Engineer: The target is an immunoglobulin superfamily DCC subclass member from Perkinsus olseni.

Target sequence: MYFFVNALVIALVAANNACNDVDKNTINGQLFPGYLWHCSKDALLAPKKLIPKCLEEGCGLTDKCAQCFGDFGQCGLSCVEQCLVKPSDPACKACMDKNNCNAPLLTCTGLSQIMPAPTKVSMQCK

Starting antibody Fv: VH: QVQLVQSGAEVKKPGASVKVSCKAFGYTFTTGSMHWVRQAPGQGLEWVGWINTRYGLTNYAQKFQGRVTMTRDTSISTAYMELSRLRSDDTAVYYCARFDEDDVAFDIWGQGTMVTVSS VL: DIQMTQSPSSVSASVGDRVTIACRASESSSYSLNWYQQRPGKAPQLLIYAADTLHSGVPSRFSGSGSGTDFTLTINSLQPEDFATYYCQQFKGLRFTFGGGTKLEIK

Predicted complex (target, then binder):
């Protein structure tokens, strides 16, 4: 019981449902996965800080929502080798799941499912 | 106290190589990236490249591609830049600089290492 | 790569003057613009990050502004220690670019 309470307290510190309906509509758009891939390449040096800026400028996401993807990208640094060139490769998903990057993104954004992995970079979010 | 301490001045002949070291103190070396920036006498700052200190991933300015190699030794918190096939226009002060992920800027700089390339 | 044009290349001013230094990028960057001060014989030091945020310990007489491709550094009421060279810097595509520098000299 004591360990379960401590685990719940740690989980409740994480951001939750930070994306509003307009954010979620943008994230569910056809071009968003490819644009996020673009942002992730450009922000490889400092994904936590730079991915949110890229998404705010290109997608118009609210700051708290964009921060979820910054944290997602920061987590994904452990998987650069598997994900950078081909995010649709099953090895990328396996690495991101092993490093527990996908579940916190869902909790942070309030999305019901992770965006499909892009097969094509997009220079436009919408 | 956070600081970067670089190796001493070097005098080299054209065609030689130089390896400059940059030792980090006062922070976790494997966070973020280490950059190298040079400055020829009387000239401005020129970015050479970076190394991600945790994973060893590198990226070099186009001008230095094929001549520069950046490495690090995490056991002694030290980054290295090696420049090969030196020529007289490589004469410069070479700085290492920490790229701070929170400020997204070069917040800590080494003291610089003068590399002189002359016949 | 972003190309940075910094102007003027030099300026002479007196203690107490107000100086404005401009930096123009060849393309808009979604990432922050930074300003550095370099005193003679010393390493550069971070002055302003994210276009307008003063680094810790930087006097309030320094300010930064701008967005898109056009940025300025302003120094109000110059002090003797402000005579230095100033560089803007941006990055895009994992590559970094400095402006050419502005040398601020005592008149």
């Amino acid at each position: 019981m004591y360990f379960f309470v401590n685990a719940l307290v740690i989980a409740l510190v994480a951001a939750n449902n930070a994306c509003n309906d307009v954010d979620k509509n943008t994230i569910n758009g056809q071009l968003f996965p490819g644009y996020l891939w673009h942002c992730s390449k450009d922000a490889l040096l400092a994904p936590k800080k730079l991915i949110p800026k890229c998404l705010e400028e290109g997608c118009g996401l609210t700051d708290k929502c964009a921060q979820c993807f910054g944290d997602f990208g920061q987590c994904g640094l452990s998987c650069v080798e598997q994900c950078l060139v081909k995010p649709s490769d099953p090895a990328c998903k396996a690495c991101m799941d092993k490093n527990n990057c996908n579940a916190p993104l869902l909790t942070c954004t309030g999305l019901s499912q992770i965006m499909p992995a892009p097969t094509k970079v997009s220079m436009q979010c919408k | 106290q956070v600081q970067l301490v670089q190796s001493g001045a070097e005098v080299k002949k054209p065609g030689a190589s130089v390896k400059v070291s940059c030792k980090a103190f006062g922070y976790t070396f494997t966070t973020g990236s280490m950059h190298w920036v040079r400055q020829a006498p009387g000239q401005g700052l020129e970015w050479v490249g970076w190394i991600n200190t945790r994973y060893g991933l590198t990226n070099y300015a186009q001008k230095f591609q094929g001549r520069v190699t950046m490495t690090r030794d995490t056991s002694i918190s030290t980054a290295y830049m090696e420049l090969s096939r030196l020529r007289s226009d490589d004469t410069a002060v070479y700085y290492c600089a920490r790229f701070d992920e929170d400020d997204v800027a070069f917040d800590i700089w080494g003291q610089g290492t003068m590399v002189t390339v002359s016949s | 790569d972003i190309q940075m044009t910094q102007s003027p290349s030099s300026v002479s001013a007196s203690v107490g003057d107000r100086v404005t230094i401009a930096c123009r990028a060849s393309e808009s960057s979604s990432y922050s613009l930074n300003w550095y001060q370099q005193r003679p014989g010393k390493a550069p030091q971070l002055l302003i990050y994210a276009a307008d945020t003063l680094h810790s310990g930087v006097p309030s007489r320094f300010s930064g502004s701008g967005s898109g491709t056009d940025f300025t550094l302003t120094i109000n009421s110059l002090q003797p220690e402000d005579f230095a060279t100033y560089y803007c810097q941006q990055f895009k595509g994992l590559r970094f670019t400095f402006g050419g520098g502005t040398k601020l000299e005592i008149k």

Analyst: All structures and binding effects discussed here are predicted by computation, not measured.

Engineer: With each chain numbered sequentially, H: and L: marking the antibody's heavy and light chains, and target residues unprefixed, step 1 is H:W50Y/H:F99I/L:S30K/L:F91Y. What happens?

Analyst: The start has no reliable pose, so the old residues have no assignable contacts. The variant ranks worse, and the start remains the running best. The variant cannot be placed reliably either, leaving the drop unexplained.

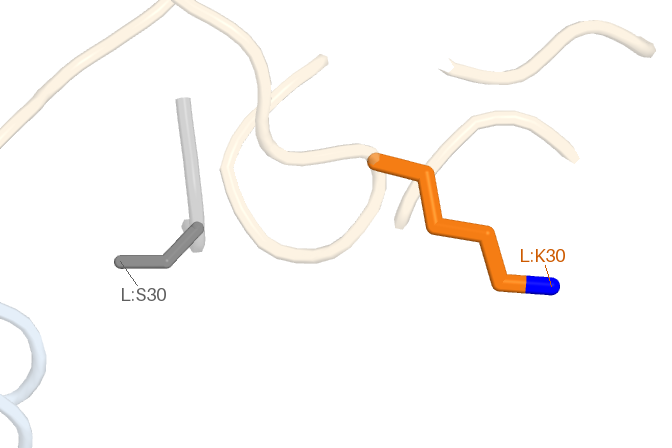
L:S30K, with the old binder overlaid on the new pose, shows the old side chain in gray and the new in orange; target residues, blue in close-ups, are too distant to appear. The close-ups each come from a single predicted structure, whose polar contacts are dashed; the text goes by what most predictions agree on, which may be fewer bonds.

Engineer: Step 2 is H:N52M, in CDR-H2. How does it fare?

Analyst: The asparagine has no dependable position against the target. Methionine ranks far better and gives the new running best. It rests against L44 and L45 in a target loop, suggesting that a nonpolar side chain here anchors the antibody on those leucines.

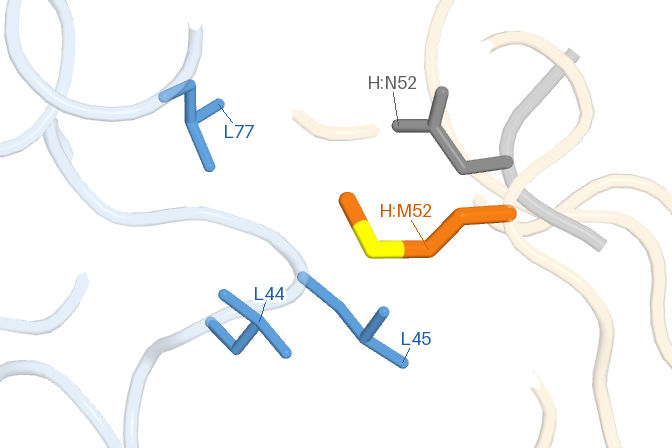
H:N52M is shown with target L44, L45 and L77.

Engineer: What about step 3, H:S33T/H:L57V/H:E101R/L:S28N?

Analyst: Beforehand, H:S33 contacts L45, H:L57 contacts V80, H:E101 contacts A46, and L:S28 grazes E57. The set ranks far worse and is dropped. H:T33 keeps L45, but H:V57 and L:N28 lose contact and H:R101 only skims the target. The pose shifts, and the L:G93 backbone loses its hydrogen bond to D42. That rearrangement may be the cost, though no substitution is isolated.

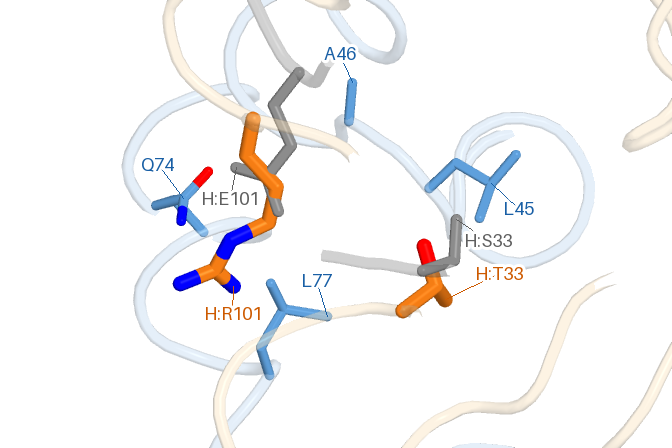
H:E101R/H:S33T is shown with target L45, A46, Q74 and L77.

Engineer: Step 4 makes L:S32P/L:F91G, in CDR-L1 and CDR-L3. What follows?

Analyst: L:S32 has no stable contact, while L:F91 lies against L50. The pair ranks better and is carried forward. L:P32 brushes L50, and L:G91 leaves it. Elsewhere, H:Y55 gains E81, H:V104 gains A46, H:L57 loses its packing on V80, and L:Y31 moves its hydrogen bond from the side chain of D42 to its backbone. A stiffer loop with less bulk beside it may help the neighbours settle.

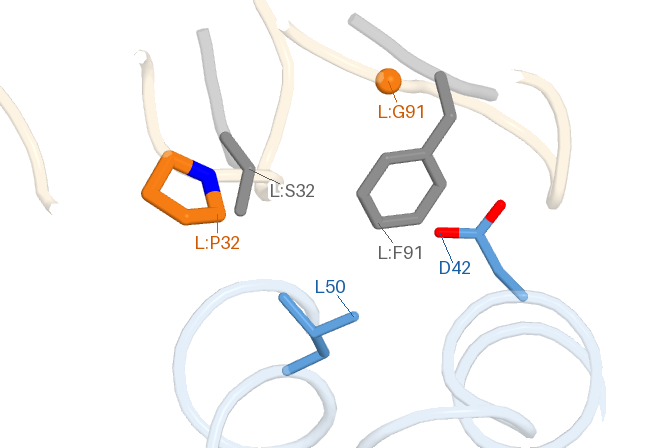
L:F91G/L:S32P is shown with target D42 and L50.

Engineer: How does step 5, H:M52L/L:Y31H, compare?

Analyst: H:M52 covers L44 and L45; L:Y31 bonds to the D42 backbone and leans on L50. This variant ranks worse, so the running best stands. Leucine retains only L45, and histidine only L50. The missing contacts probably matter, although either substitution could behave differently in other surroundings.

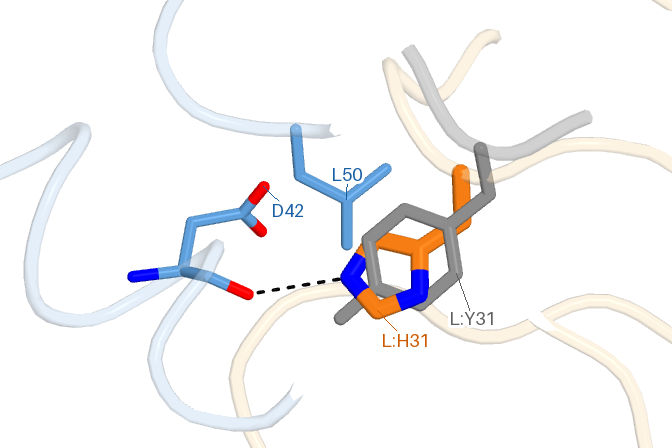
L:Y31H is shown with target D42 and L50.

Engineer: And step 6, H:M52S/H:E101P/H:D102E/L:R95L?

Analyst: H:M52 sits on the leucine pair, H:E101 grazes L45, A46, K49 and Q74, and the H:D102 backbone bonds to K49. L:R95 has no lasting contact. The combination ranks far worse and is discarded. H:P101 meets A46 and H:E102 adds a salt bridge to K49, but H:S52 holds neither leucine and H:Y55 loses E81. Losing the hydrophobic anchor likely outweighs the gains.

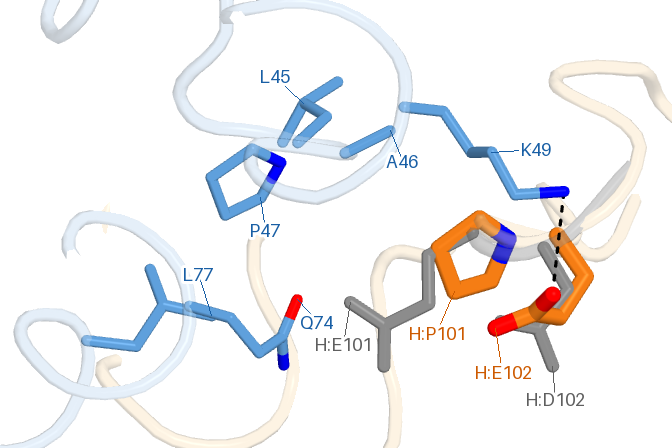
H:E101P/H:D102E is shown with target residues including L45, A46, K49 and Q74.

Engineer: Step 7 brings H:R54K/H:F99Y/H:D102E/L:L94Q. Where does it land?

Analyst: H:R54 brushes S78, H:F99 contacts L45, H:D102 has its backbone bond to K49, and L:L94 lies against D42 and L44. The ranking is about the same, and nothing is kept. H:Y99 retains L45, while L:Q94 retains L44 and bonds to the K41 backbone. H:K54 loses contact, H:E102 only grazes K49, and H:Y55 loses E81. Gains and losses plausibly cancel.

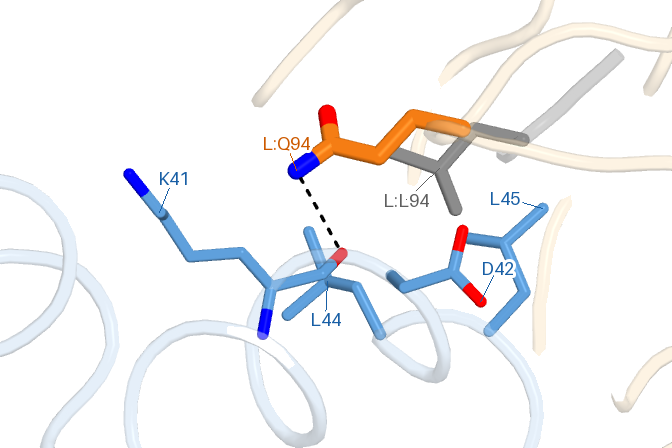
L:L94Q is shown with target K41, D42, L44 and L45.

Engineer: What does step 8, H:S33A/H:M52N/H:L57G/L:T53S, do?

Analyst: H:S33 contacts L45, H:M52 contacts L44 and L45, H:L57 skims L44 and L84, and L:T53 has no regular partner. The variant ranks far worse and is set aside. It has no trustworthy pose to read contacts from. Returning to asparagine at H:52 is the likeliest cause given step 2, though the other substitutions may contribute.

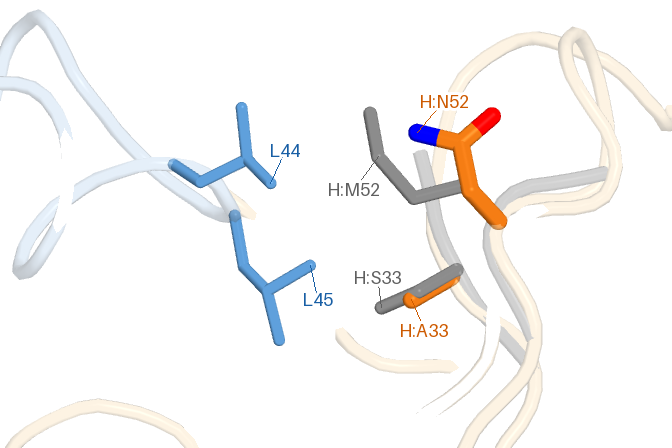
H:M52N/H:S33A is overlaid on the earlier design's pose beside target L44 and L45.

Engineer: Step 9 is H:M52L/H:R54E/H:D102E/L:S30I. How does it rank?

Analyst: H:M52 covers the leucine pair, H:R54 brushes S78, and the H:D102 backbone bonds to K49. L:S30 contacts K53 and hydrogen-bonds to E57. This set ranks better and becomes the running best. L:I30 nestles among D42, A43, L50, K53 and C54, with a backbone bond to K53. H:L52 holds both leucines, and H:E102 forms a salt bridge with K49. H:W50 gains L44, while H:Y55 trades E81 for L77 and S78. Isoleucine's broader packing against the helices may help, but all four substitutions share the result.

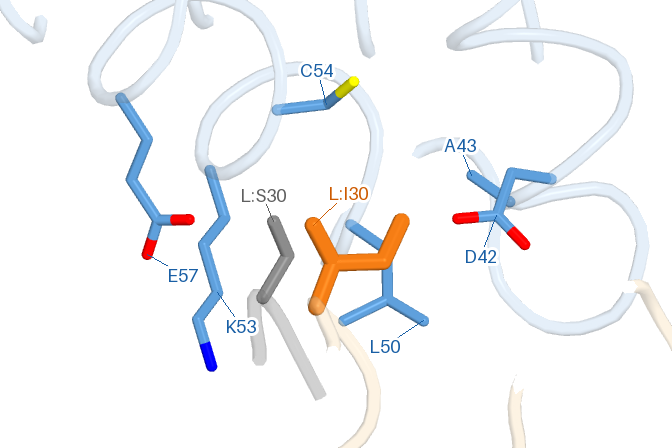
L:S30I is shown with target D42, A43, L50, K53, C54 and E57.

Engineer: What comes of step 10, H:F99E/L:I30S?

Analyst: H:F99, in CDR-H3, rests on L45, and L:I30 fills its helical patch. The pair ranks far worse and is not retained. H:E99 still meets L45, but L:S30 merely grazes L50 and K53. H:W50 also loses L44, and H:Y55 loses V80. A charge against leucine and reduced packing probably both hurt.

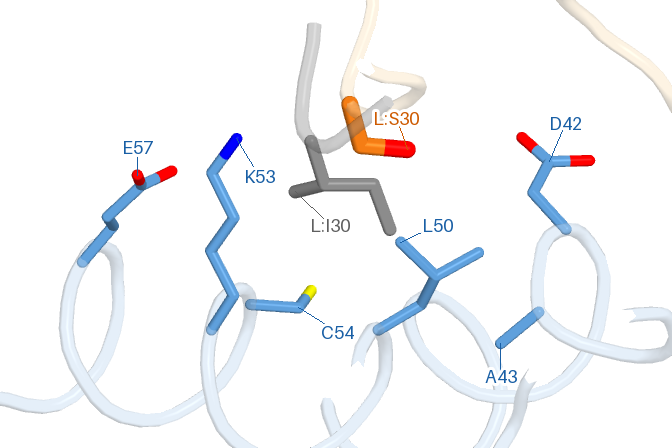
L:I30S is shown with target D42, A43, L50, K53, C54 and E57.

Engineer: And step 11, H:E101P/L:S29T/L:I30S/L:K92S?

Analyst: Apart from L:I30, the old contacts are light: H:E101 around A46, L:S29 at K53 and L:K92 at D42. The result ranks worse, leaving the running best in place. L:S30 keeps only the backbone bond to K53, and L:T29 and L:S92 disengage. H:L52 loses L44, and L:Y31 its bond to the D42 backbone. New packing by H:P101 on A46, H:S33 and L:L94 on L45, and L:P32 on L50 apparently cannot compensate.

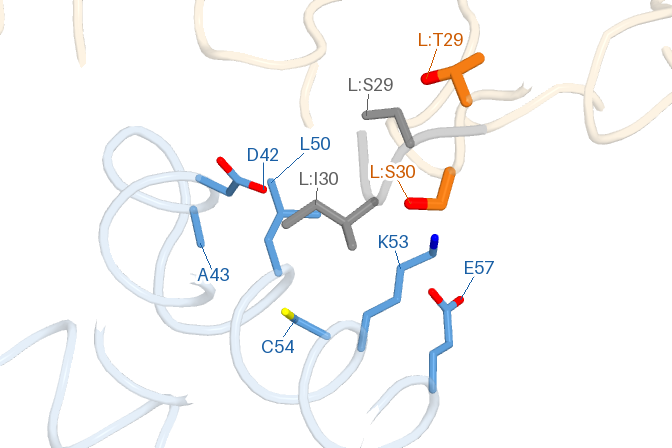
L:I30S/L:S29T is shown with target D42, A43, L50, K53, C54 and E57.

Engineer: Step 12 is L:I30Q alone. What changes?

Analyst: Isoleucine touches D42, A43, L50, K53 and C54. Glutamine ranks worse, so isoleucine stays. The backbone bond to K53 survives, but packing shrinks to C54. This single substitution suggests that the patch prefers a branched hydrophobic side chain to a flexible polar one.

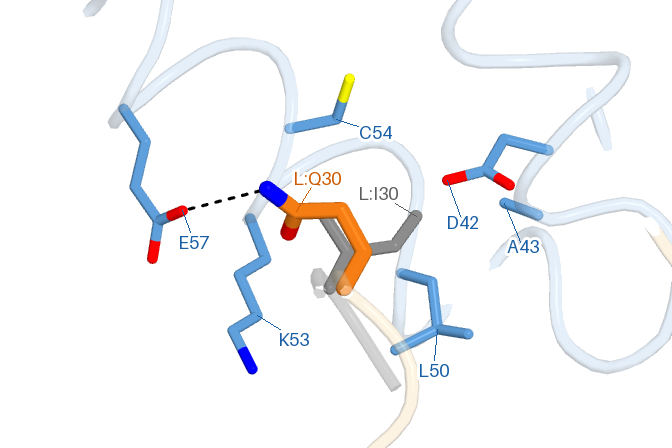
L:I30Q is shown with target D42, A43, L50, K53, C54 and E57.

Engineer: How about step 13, H:L52V/H:L57E/H:E102Y/L:G93R?

Analyst: H:L52 covers the leucine pair, H:L57 skims L44, V80 and L84, H:E102 pairs with K49, and the L:G93 backbone bonds to D42. Together the substitutions rank worse and are dropped. L:R93 preserves that bond, H:E57 meets V80 as H:Y55 loses it, and H:E101 settles against A46. However, H:V52 only brushes L45, and H:Y102 only brushes K49. Shorter reach and the missing salt bridge are plausible costs.

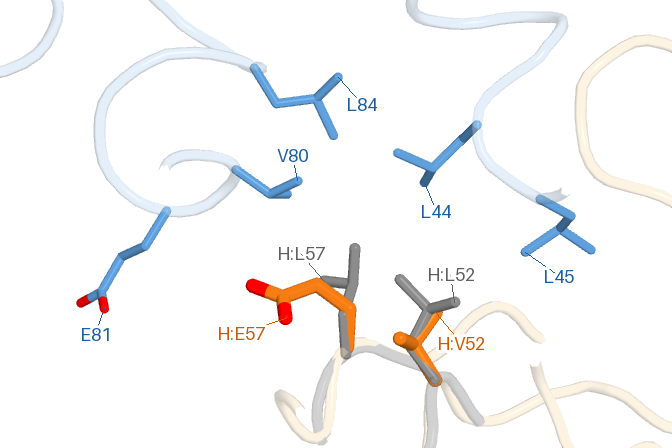
H:L57E/H:L52V is shown with target L44, L45, V80, E81 and L84.

Engineer: Step 14 takes L:Y31H by itself. What is the result?

Analyst: Tyrosine now bonds to the backbones of D42 and L45 and rests against D42 and L50. Histidine ranks about level, and tyrosine stays. L:H31 bonds to both the backbone and side chain of D42 and keeps L50. H:S33 gains packing on L45, while H:L52 loses L44 and L:I30 loses A43. Unlike in step 5, the bond to the D42 backbone survives, which may explain the tolerance.

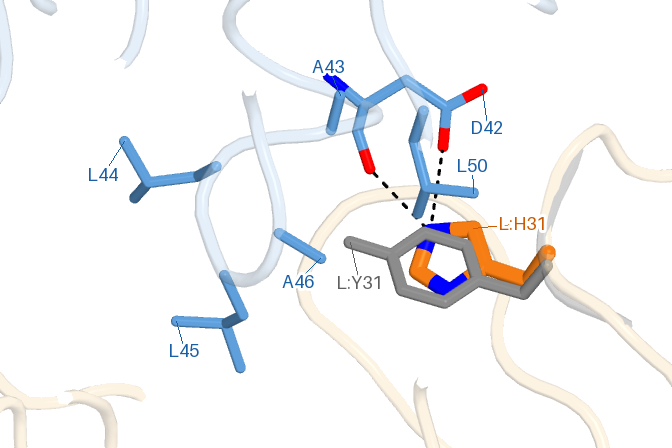
L:Y31H is shown with target D42, A43, L44, L45, A46 and L50.

Engineer: Where does step 15, H:H35F/H:Y55H/L:I30D/L:Y31A, stand?

Analyst: H:H35 grazes L45, H:Y55 lies on L77, S78 and V80, and L:I30 and L:Y31 grip the region around D42 and L50. The variant ranks far worse and is not kept. L:D30 retains the backbone bond but puts negative charge near D42 and E57, and L:A31 disengages. H:F35 and L:L94 pack against L45, H:H55 keeps V80 and bonds to the L77 backbone, and H:W50 loses L44. Repulsion and lost CDR-L1 packing likely dominate.

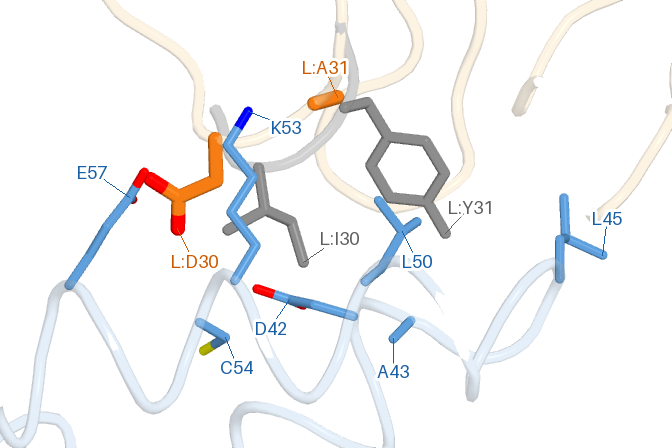
L:I30D/L:Y31A is shown with target residues including D42, L45, L50, K53 and E57.

Engineer: What happens in step 16, H:S33R/L:I30N?

Analyst: H:S33 lightly touches L45, and L:I30 occupies its patch. The pair ranks far worse, so the running best holds. H:R33 contacts L45 and bonds to its backbone, and H:E101 gains packing on A46. L:N30 engages only K53. Lost isoleucine packing probably contributes, but the contacts do not explain why the drop exceeds that with glutamine.

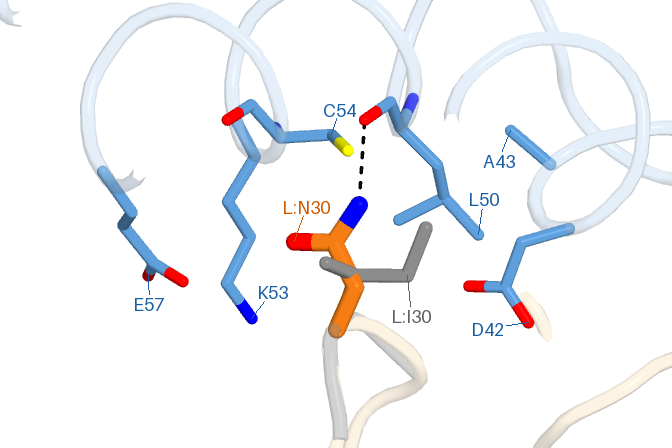
L:I30N is shown with target D42, A43, L50, K53, C54 and E57.

Engineer: Which design is best overall?

Analyst: The one from step 9, which differs from the start by H:N52L/H:R54E/H:D102E/L:S30I/L:S32P/L:F91G. It ranks far better than the start, and its interface is confidently predicted.

Its sequence: VH: QVQLVQSGAEVKKPGASVKVSCKAFGYTFTTGSMHWVRQAPGQGLEWVGWILTEYGLTNYAQKFQGRVTMTRDTSISTAYMELSRLRSDDTAVYYCARFDEEDVAFDIWGQGTMVTVSS VL: DIQMTQSPSSVSASVGDRVTIACRASESSIYPLNWYQQRPGKAPQLLIYAADTLHSGVPSRFSGSGSGTDFTLTINSLQPEDFATYYCQQGKGLRFTFGGGTKLEIK

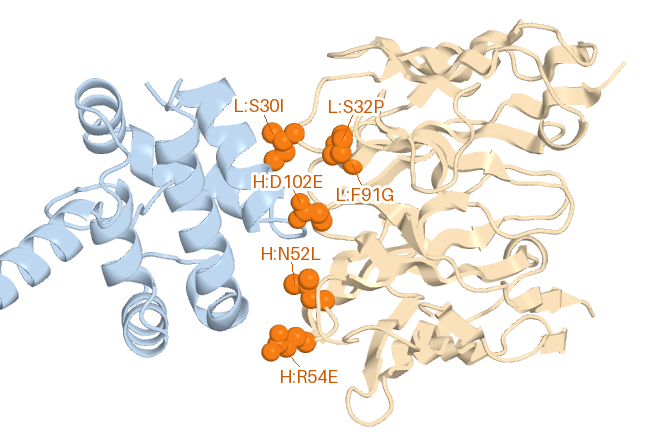
The final complex shows the target in pale blue and the binder in pale orange, with side chains that differ from the start as orange spheres.

Engineer: What does this target want from a binder?

Analyst: The predictions favor hydrophobic cover over L44 and L45, supplied by H:W50, H:L52, H:F99, L:L94 and L:F96. At H:52, methionine or leucine can span both. They also favor isoleucine at L:30, against the helical patch around A43, L50 and C54. Beside it, L:31 suits a ring that hydrogen-bonds to the D42 backbone: tyrosine or, in the final setting, histidine.

Around these, the L:G93 backbone bonds to D42, acidic H:E102 pairs with K49, H:V104 contacts A46 and K49, and aromatic H:Y55 covers L77, S78 and V80. L:P32 and L:G91 are favored as a pair despite little direct contact.

The predictions disfavor short or polar side chains at H:52, polar ones at L:30, especially an acid near D42 and E57, alanine at L:31, and glutamate at H:99. Of these, only asparagine at H:52 and glutamine at L:30 are compared in isolation; the rest are inferred from combined substitutions.